# Mutating an antibody Fv against a bacterial CDGSH iron-sulfur domain-containing protein

Target sequence: MPTTRITVQNNGSLRVEGDFEIADAEGRVFGLAGRTRVTLCRCGQSKDKPFCDSAHKTCGFDSVVIARDLPPPAPKPAPPVASPPVAPPTA

Starting Fv, numbered sequentially along each chain: VH: EVQLVESGAEVKKPGSSVKVSCKASGGTFRSYTYTWVRQAPGQGLEWVGGFSITYGIANYAQKFQGRVTITADESTSTAYMELTSLTSEDTAVYYCAREERPLGSYFGPWGQGTLVTVSS VL: DIQLTQSPSSLSASVGDRVTITCQASQDVDLELNWYQQKPGKAPNLLIYDADLLATGVPSRFRGSGSGTDFTFTISSLQPEDIATYYCQQTYMLPYTFGQGTRLEIK

Structure prediction before any mutation:
């Protein structure tokens, strides 16, 4: 039972509702100032990424999404063949 | 606690132009869109257009396209709306307002309104 | 353009009454529907944004609900200072549009 819902808005953002965190690539958590609802950029044009700043309303963003089943996950790839490190060049 | 203060009332003849100013104090001027809404006597609210300072882009309602220009001057924290080719149907109170983000677009705070009267 | 139709266009109610105003959008506006109060001679004032979120400093007797095309604004116990005209507004797409307004009187 999910405590968080992400809704894809047609021609617009991702609305995130419920109990969630948003973190950067280093795992540091954004302060949400108590918000239980935020919107994330989907159009790529926000100047306040990852958050929506309404840029989609003026950039002609055209994306209508209908929920569907995803295909099964890809098979797990074979373990990588260990490659020796490339030797540094010797002067 | 941003405050928006508009320029004073104007009386204009048909065919002329008007330019209303909206000076913002407090907060960051360049991070917002400043919008204009008008209200003819006894009538409802009508969105005229807005200017995004962040993107440098104006958007106008179609009925005003070609007659309205909305601009901003960051050095004075002032937005402007100029409406040309005035007719008596342009008689209205013109409000400026700030659009908020990132939670969606709502208008507030609002200026006190500028009455523009167009009469022959 | 998205048309917003408010019902009723006007109403009278007594202090303490529960007041309900509806706003119907001509197409889906998701949650991007706001409610403003306007008293005579004054600028509009935001009460509710994003369908159901109360603006800062707004009394809790005001409430919004709905999504998509059908929205409701409620005053749980009408106060004398609530005499005003109330407008819904969509911000889902440009041009932004307002409902025609609902004039509320005390009686």
């Amino acid at each position: 039972m999910p405590t968080t819902r992400i809704t894809v808005q047609n021609n617009g953002s991702l609305r995130v509702e419920g109990d969630f965190e948003i973190a950067d690539a280093e795992g540091r958590v954004f302060g949400l100032a108590g918000r239980t609802r935020v919107t994330l950029c989907r159009c790529g044009q926000s100047k306040d990424k990852p958050f929506c700043d309404s840029a989609h309303k003026t950039c002609g963003f055209d994306s209508v999404v209908i929920a569907r089943d995803l295909p099964p996950p890809a098979p797990k790839p074979a373990p990588p063949v260990a490659s020796p490190p490339v030797a540094p060049p010797t002067a | 606690e941003v405050q928006l203060v508009e320029s004073g009332a104007e009386v204009k003849k048909p065919g002329s132009s008007v330019k209303v100013s909206c000076k913002a104090s407090g907060g960051t001027f360049r991070s917002y869109t400043y919008t204009w809404v008008r209200q003819a006597p006894g009538q409802g609210l009508e969105w005229v257009g807005g200017f995004s300072i962040t993107y440098g882009i104006a958007n106008y309602a179609q009925k005003f396209q070609g007659r309205v220009t909305i601009t901003a001057d960051e050095s004075t924290s002032t937005a402007y709306m100029e409406l040309t080719s005035l007719t008596s149907e342009d008689t209205a109170v013109y409000y400026c307002a700030r659009e908020e983000r990132p939670l969606g677009s709502y208008f507030g705070p609002w200026g006190q309104g500028t009455l523009v009267t167009v009469s022959s | 353009d998205i048309q917003l139709t408010q019902s009723p266009s006007s109403l009278s109610a007594s202090v303490g009454d529960r007041v309900t105003i509806t706003c119907q959008a001509s197409q889906d506006v998701d949650l991007e529907l706001n409610w403003y109060q306007q008293k005579p001679g004054k600028a509009p004032n935001l009460l509710i944004y994003d369908a159901d979120l109360l603006a800062t400093g707004v009394p809790s007797r005001f409430r919004g609900s709905g999504s998509g095309t059908d929205f409701t604004f409620t005053i749980s116990s009408l106060q004398p200072e609530d005499i005003a005209t109330y407008y819904c507004q969509q911000t889902y797409m440009l041009p932004y549009t307002f409902g025609q307004g609902t004039r509320l009187e005390i009686k």

All structures here are modelled, and every effect on binding is a prediction drawn from them, not a measurement.

## Round 1: light-chain L31N and L53F

The light chain changes from L to N at position 31 and L to F at position 53. L31 packs against target R15, while L53 only grazes target R37. Predicted affinity decreases sharply, and the starting design remains the incumbent. The model cannot place the mutant with confidence, so neither new contacts nor each mutation's share can be read.

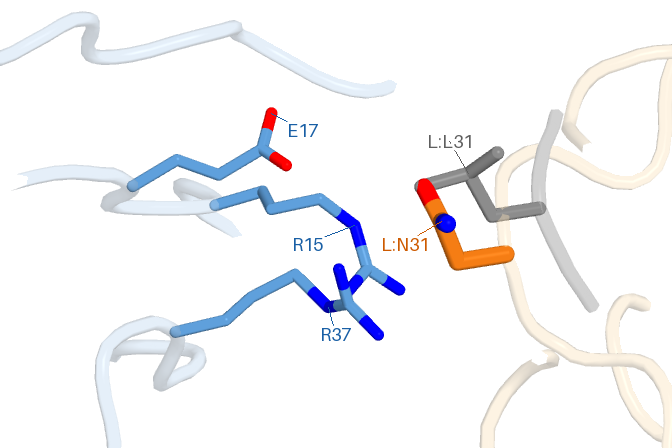
Light-chain L31N near target R15, E17 and R37, with the old side chain gray, the new one orange and target residues blue. Each close-up shows one of several predicted models, with close polar atoms joined by dashes; only those that persist from model to model count as bonds in the text.

## Round 2: light-chain L31S

Light-chain position 31, which rests on target R15, now changes alone, from L to S. Predicted affinity is lower, and the mutation is dropped. Again the binding position is uncertain. Leucine probably covers the aliphatic part of the arginine in a way that short polar serine and asparagine cannot.

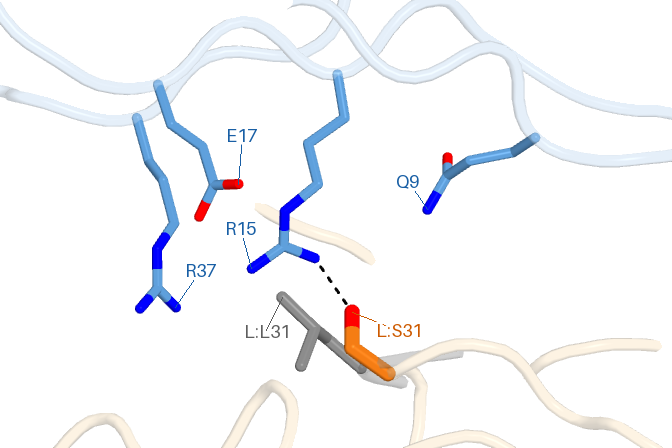
Light-chain L31S near target Q9, R15, E17 and R37.

## Round 3: heavy-chain R101K

The mutation is R to K at heavy-chain position 101, in CDR-H3, where arginine packs against target D53. Predicted affinity holds steady, and the incumbent stays. Lysine lies against target D53 and S54, and heavy-chain L103 gains packing on target F51. Arginine's guanidinium group appears dispensable.

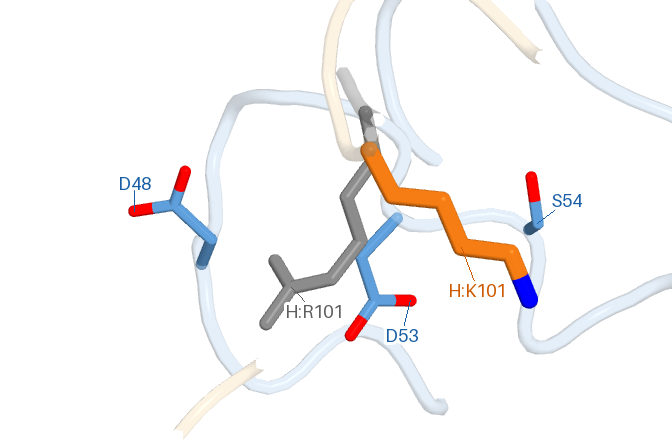
Heavy-chain R101K beside target D48, D53 and S54.

## Round 4: heavy-chain R101L

The same arginine against target D53 is replaced, R to L at heavy-chain position 101. The modelled interaction is about as strong, so the incumbent stands. Leucine still packs on D53; heavy-chain L103 gains target F51, while heavy-chain S105 loses its hydrogen bond to target S54. Positive charge seems unnecessary despite the nearby aspartate.

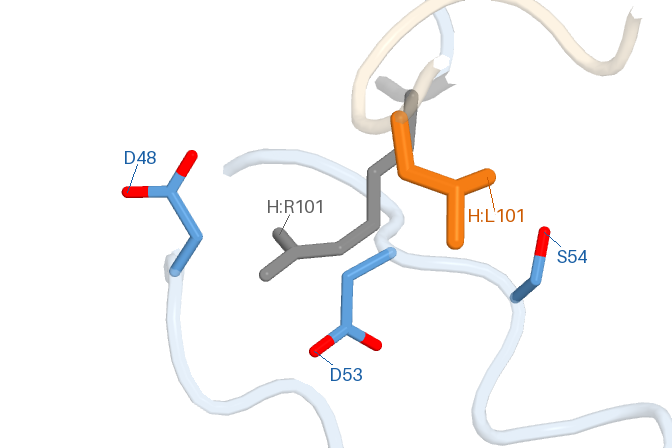
Heavy-chain R101L beside target D48, D53 and S54.

## Round 5: heavy-chain P102L

CDR-H3 takes P to L at heavy-chain position 102, where proline only brushes target T39, D48, F51 and C52. Predicted affinity increases greatly, and this design becomes the incumbent.

L102 packs on target D48 and D53. Along the heavy chain, R101 trades its D53 packing for hydrogen bonds with target S54, L103 gains packing on target T39, and S105 loses its bonds to target S54 and K57. Leucine likely fills space that proline leaves open, and removing the ring may let the loop settle more closely.

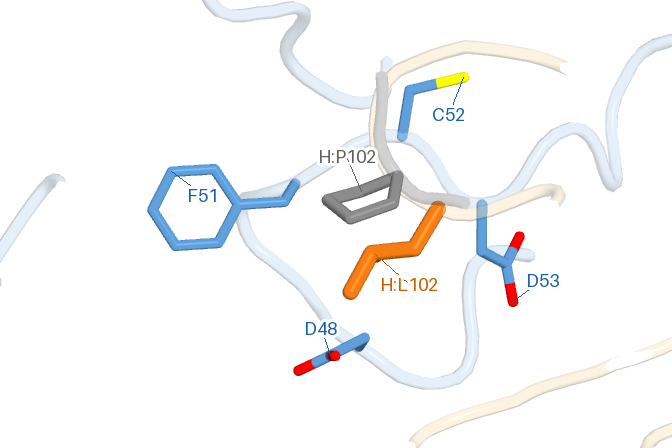
Heavy-chain P102L among target D48, F51, C52 and D53.

## Round 6: heavy-chain Y55M and light-chain Y92D

This round pairs Y to M at heavy-chain position 55 with Y to D at light-chain position 92. Y55 packs on target K47, D53 and A55, and hydrogen-bonds to D53 and the backbone of Q45 and K47. Y92 packs on target Q9 and bonds to the N10 backbone.

The modelled interaction gets weaker, and both mutations are discarded. M55 keeps only A55, D92 merely skims target K57, and heavy-chain T54 loses its backbone bond to K47. Losing either ring's packing and hydrogen bonding could explain the decline.

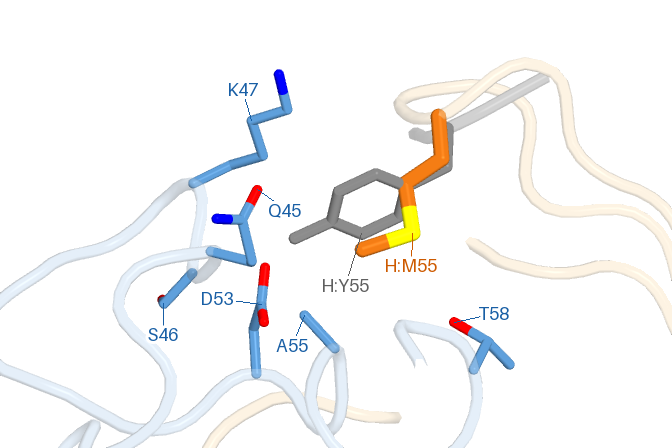
Heavy-chain Y55M near target Q45, S46, K47, D53, A55 and T58.

## Round 7: heavy-chain R101Y and L103G

The heavy chain takes R to Y at position 101 and L to G at position 103. R101 packs on and hydrogen-bonds with target S54. L103 packs on target R35, V38, T39 and F51 and bonds backbone to backbone with C52.

By the model, this design is less likely to bind, and the incumbent stays. Y101 lies against target C52, D53 and S54, G103 hardly reaches T39, and heavy-chain L102 loses target D48 and D53. Glycine leaves a largely nonpolar patch uncovered, but its cost cannot be separated from the tyrosine's.

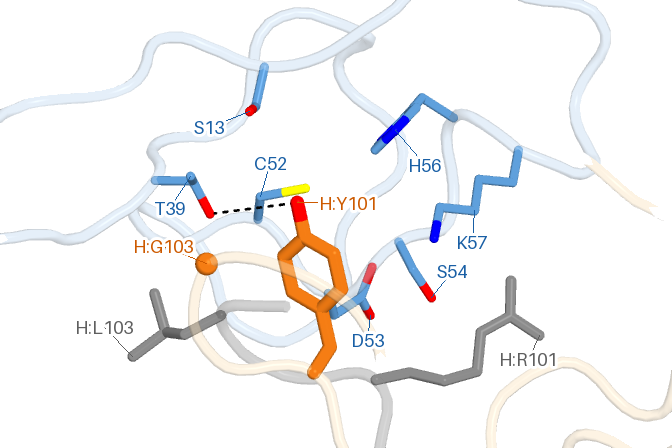
Heavy-chain R101Y and L103G near target S13, T39, C52, D53, S54, H56 and K57.

## Round 8: light-chain D52N and L94G

The light-chain mutations are D to N at position 52 and L to G at position 94. D52 forms a salt bridge with target R37, and L94 sits at the edge of target K57 and T58. Predicted affinity decreases, so neither is kept. N52 offers R37 only a neutral hydrogen bond, G94 has no lasting contact, and light-chain Y92 slips off target Q9. Lost charge pairing is a plausible cause, as is a looser CDR-L3.

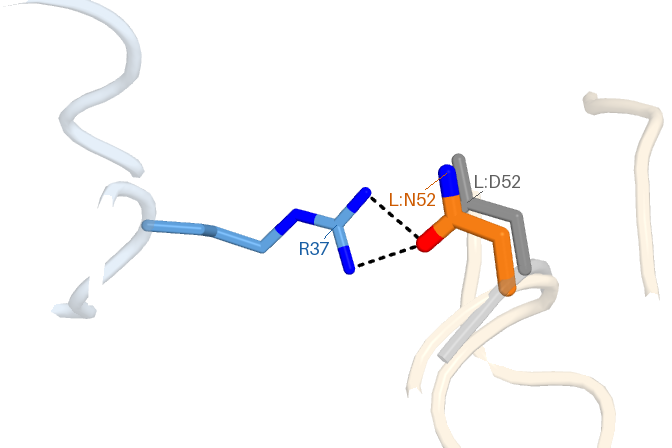
Light-chain D52N beside target R37.

## Round 9: heavy-chain R101L

R to L at heavy-chain position 101 is tried alongside L102, with the arginine now packing on and bonding to target S54. Predicted affinity is essentially unchanged, and R101 stays. Leucine retains the packing and the hydrogen bond from its own backbone, suggesting that the useful contacts need no polar side chain.

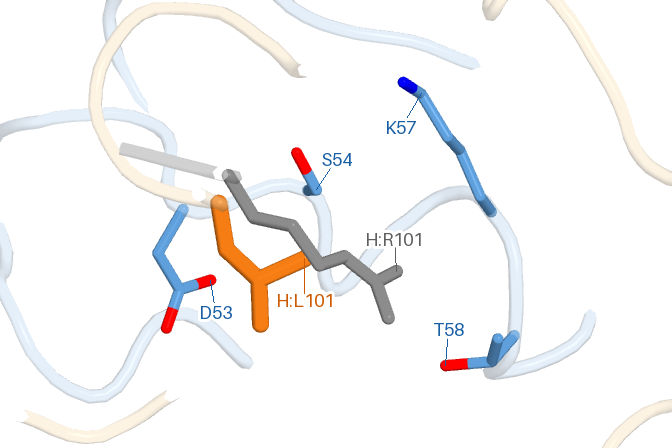
Heavy-chain R101L near target D53, S54, K57 and T58.

## Round 10: light-chain D30G and D50Y

The light chain takes D to G at position 30 and D to Y at position 50. D30 hydrogen-bonds to target Q9 and pairs with R15; D50 makes a backbone hydrogen bond and a salt bridge to target R37. Predicted affinity is far lower, and the pair is rejected. No reliable binding arrangement emerges. Removing acids opposite both arginines may be responsible, or tyrosine may crowd R37.

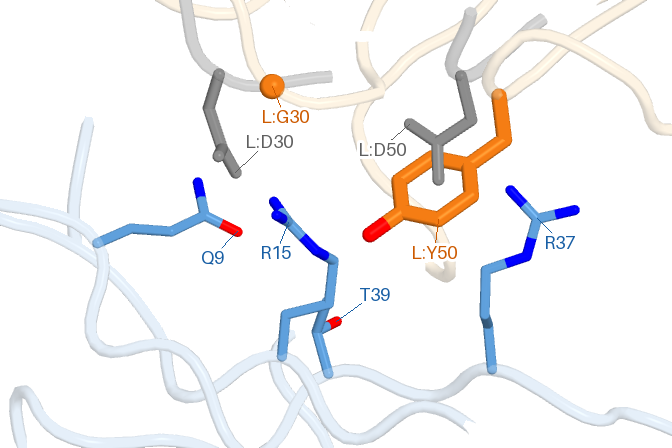
Light-chain D50Y and D30G near target Q9, R15, R37 and T39.

## Round 11: heavy-chain I57S and light-chain D30S

Here I to S at heavy-chain position 57 accompanies D to S at light-chain position 30. I57 packs on target T58, and D30 engages target Q9 and R15. Little changes in predicted affinity, and the incumbent remains. S57 makes no persistent contact, while S30 hydrogen-bonds to both Q9 and R15. Hydrogen bonding may suffice at position 30, unless the mutations offset each other.

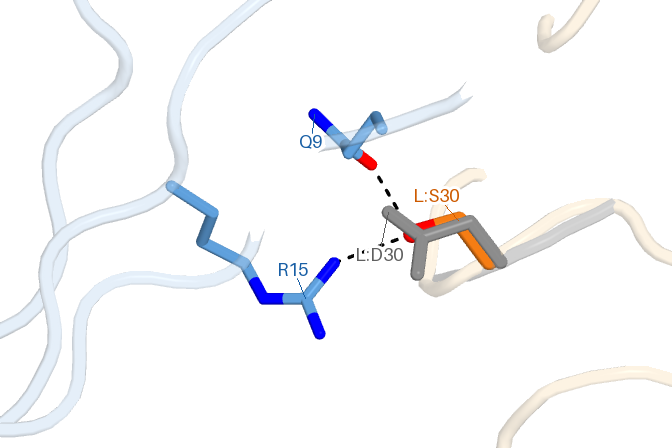
Light-chain D30S beside target Q9 and R15.

## Round 12: heavy-chain R101Y

R to Y at heavy-chain position 101 is made alone, replacing the arginine against target S54. The modelled interaction weakens, and the mutation is set aside. Y101 packs on target D53 and loses the S54 bonds. Heavy-chain S105 regains target S54 and K57, but L102 loses target D48 and D53, and L103 loses T39. The rigid ring seems to fit this loop less well than arginine, lysine or leucine.

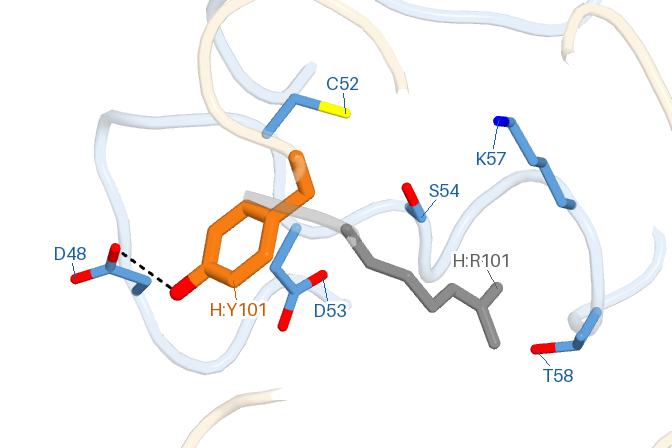
Heavy-chain R101Y near target D48, C52, D53, S54, K57 and T58.

## Round 13: heavy-chain R30S and Y55H

The heavy chain changes from R to S at position 30 and Y to H at position 55. R30 has no regular target contact, while Y55 engages target Q45, K47, D53 and A55. Predicted affinity is higher, and both mutations enter the incumbent.

S30 also stays clear of the target. H55 keeps the K47 packing and D53 hydrogen bond. Heavy-chain S105 bonds to target S54 and K57 again and heavy-chain N59 packs on target T58, although heavy-chain T54 and R101 lose hydrogen bonds. A smaller polar ring may allow better seating, but neither mutation is tested alone.

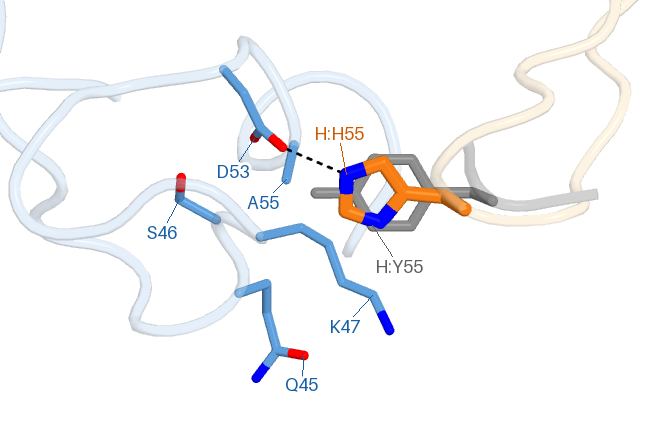
Heavy-chain Y55H near target Q45, S46, K47, D53 and A55.

## Round 14: light-chain E32W and D50Y

The light chain takes E to W at position 32 and D to Y at position 50. E32 hydrogen-bonds to target Q9 and forms a salt bridge with K57; the D50 backbone bonds to target R37. The model makes this design much less likely to bind, so the incumbent holds. The mutant's placement is unresolved. Bulky aromatics probably suit this basic surface poorly, and D50Y is shared with round 10, though never isolated.

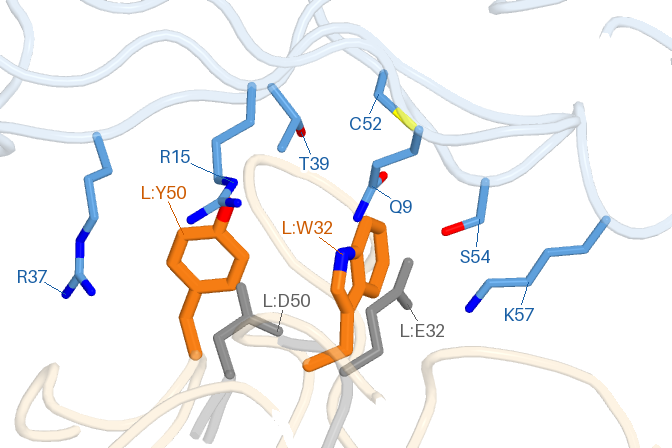
Light-chain E32W and D50Y near target Q9, R15, R37, T39, C52, S54 and K57.

## Round 15: heavy-chain H55M and R101Y

The heavy-chain mutations are H to M at position 55 and R to Y at position 101. H55 packs on target K47 and bonds to D53, while R101 engages target S54. Predicted affinity decreases steeply, and neither carries forward.

M55 touches only target A55. Y101 bonds to target D48 and packs on D48, C52 and D53. Heavy-chain L102 shifts from D48 toward target T39 and F51, and L103 loses its packing on R35 and T39. Methionine's inability to bond with D53 may compound the disturbance of CDR-H3.

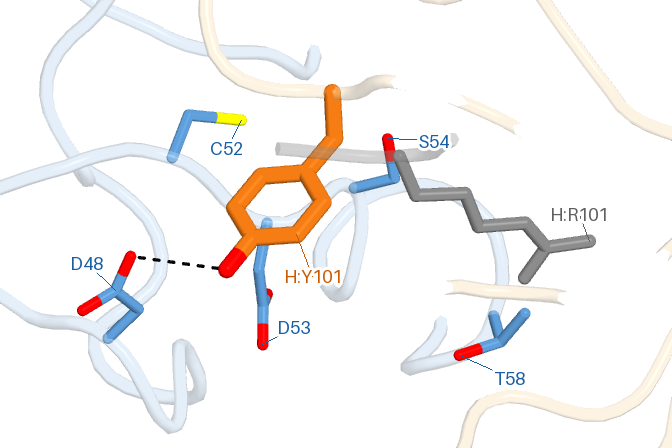
Heavy-chain R101Y near target D48, C52, D53, S54 and T58.

## Round 16: heavy-chain T54V and G104S

The heavy chain takes T to V at position 54 and G to S at position 104. T54 packs on target K47, and G104 scarcely meets target S54. The modelled interaction gets stronger, making this the new incumbent.

V54 still packs on K47, S104 has no stable contact, and heavy-chain L103 exchanges packing on target T39 for a backbone hydrogen bond. Valine may better match lysine's aliphatic stem, or serine may steady CDR-H3; the contacts do not settle which.

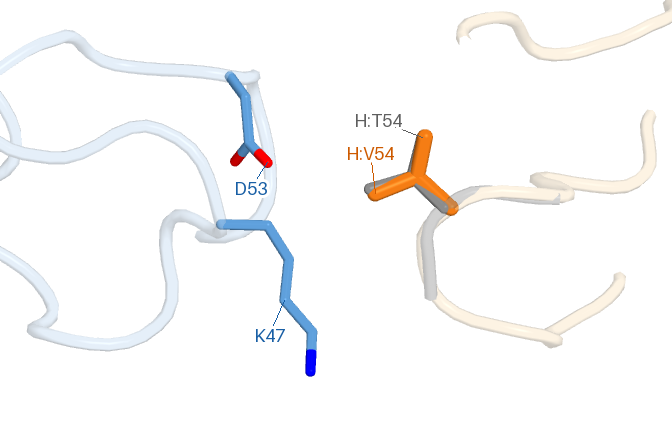
Heavy-chain T54V beside target K47 and D53.

## Round 17: heavy-chain I53L

The mutation is I to L at heavy-chain position 53, a CDR-H2 residue without sustained target contact. Predicted affinity stays level, and I53 is retained. Leucine does not engage the target either, as might be expected of a conservative swap outside the contact surface.

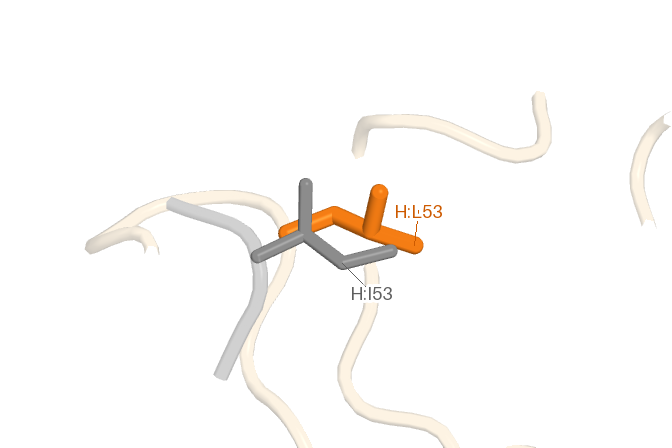
Heavy-chain I53L, with no target residue close enough to draw.

## Round 18: heavy-chain R101Y

R to Y at heavy-chain position 101 is applied to the updated incumbent, where arginine packs on target S54 and bonds to it through the backbone. Predicted affinity is lower, and R101 stays. Tyrosine keeps that bond but packs on target D53 instead. This modest shift does not fully explain the loss, though poor ring fit remains plausible.

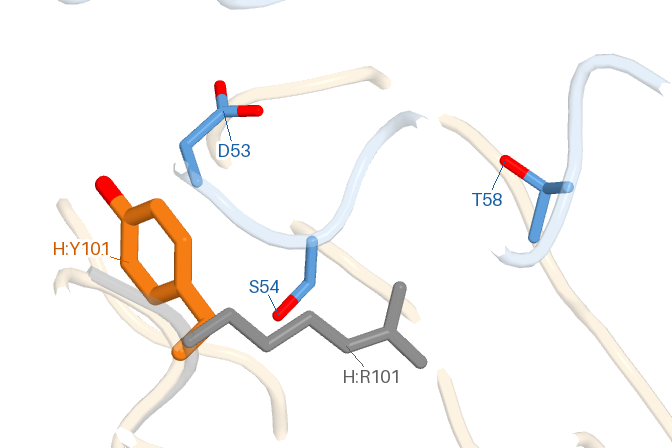
Heavy-chain R101Y near target D53, S54 and T58.

## The final design

The best design comes from round 16 and carries heavy-chain R30S, T54V, Y55H, P102L and G104S, with the light chain unchanged. Its interface is confidently modelled, and its predicted affinity is far higher than at the start.

Final sequence: VH: EVQLVESGAEVKKPGSSVKVSCKASGGTFSSYTYTWVRQAPGQGLEWVGGFSIVHGIANYAQKFQGRVTITADESTSTAYMELTSLTSEDTAVYYCAREERLLSSYFGPWGQGTLVTVSS VL: DIQLTQSPSSLSASVGDRVTITCQASQDVDLELNWYQQKPGKAPNLLIYDADLLATGVPSRFRGSGSGTDFTFTISSLQPEDIATYYCQQTYMLPYTFGQGTRLEIK

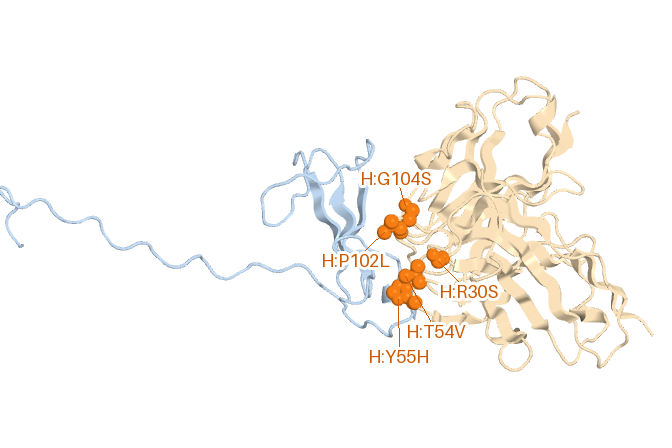
The final complex, with the target pale blue, the binder pale orange and side chains that differ from the start as orange spheres.

## What this target wants

In the heavy chain, the predictions favor leucine at position 102 against target D48 and D53, the clearest single gain. They also favor keeping L103 on target R35, V38 and F51, with backbone bonds to T39 and C52. Position 101, against target S54, accepts arginine, lysine or leucine, and S105 bonds to target S54 and K57. Position 55 appears to want a ring that packs on target K47 and hydrogen-bonds to D53. H55 with S30, and V54 with S104, are supported only as pairs.

In the light chain, the predictions favor acids facing the target's basic residues: E32 at K57, and D50 and D52 at R37, though this evidence comes from paired mutations. Position 30 seems to need a hydrogen-bonding partner for target Q9 and R15, either aspartate or serine. L31 supplies nonpolar packing on R15, while Y92 contacts target Q9 and N10.

The clearest things to avoid are tyrosine at heavy-chain 101 and a small polar residue at light-chain 31. Predicted affinity also falls in combinations that put methionine at heavy-chain 55, glycine at heavy-chain 103, aspartate at light-chain 92, or bulky aromatics at light-chain 32 and 50.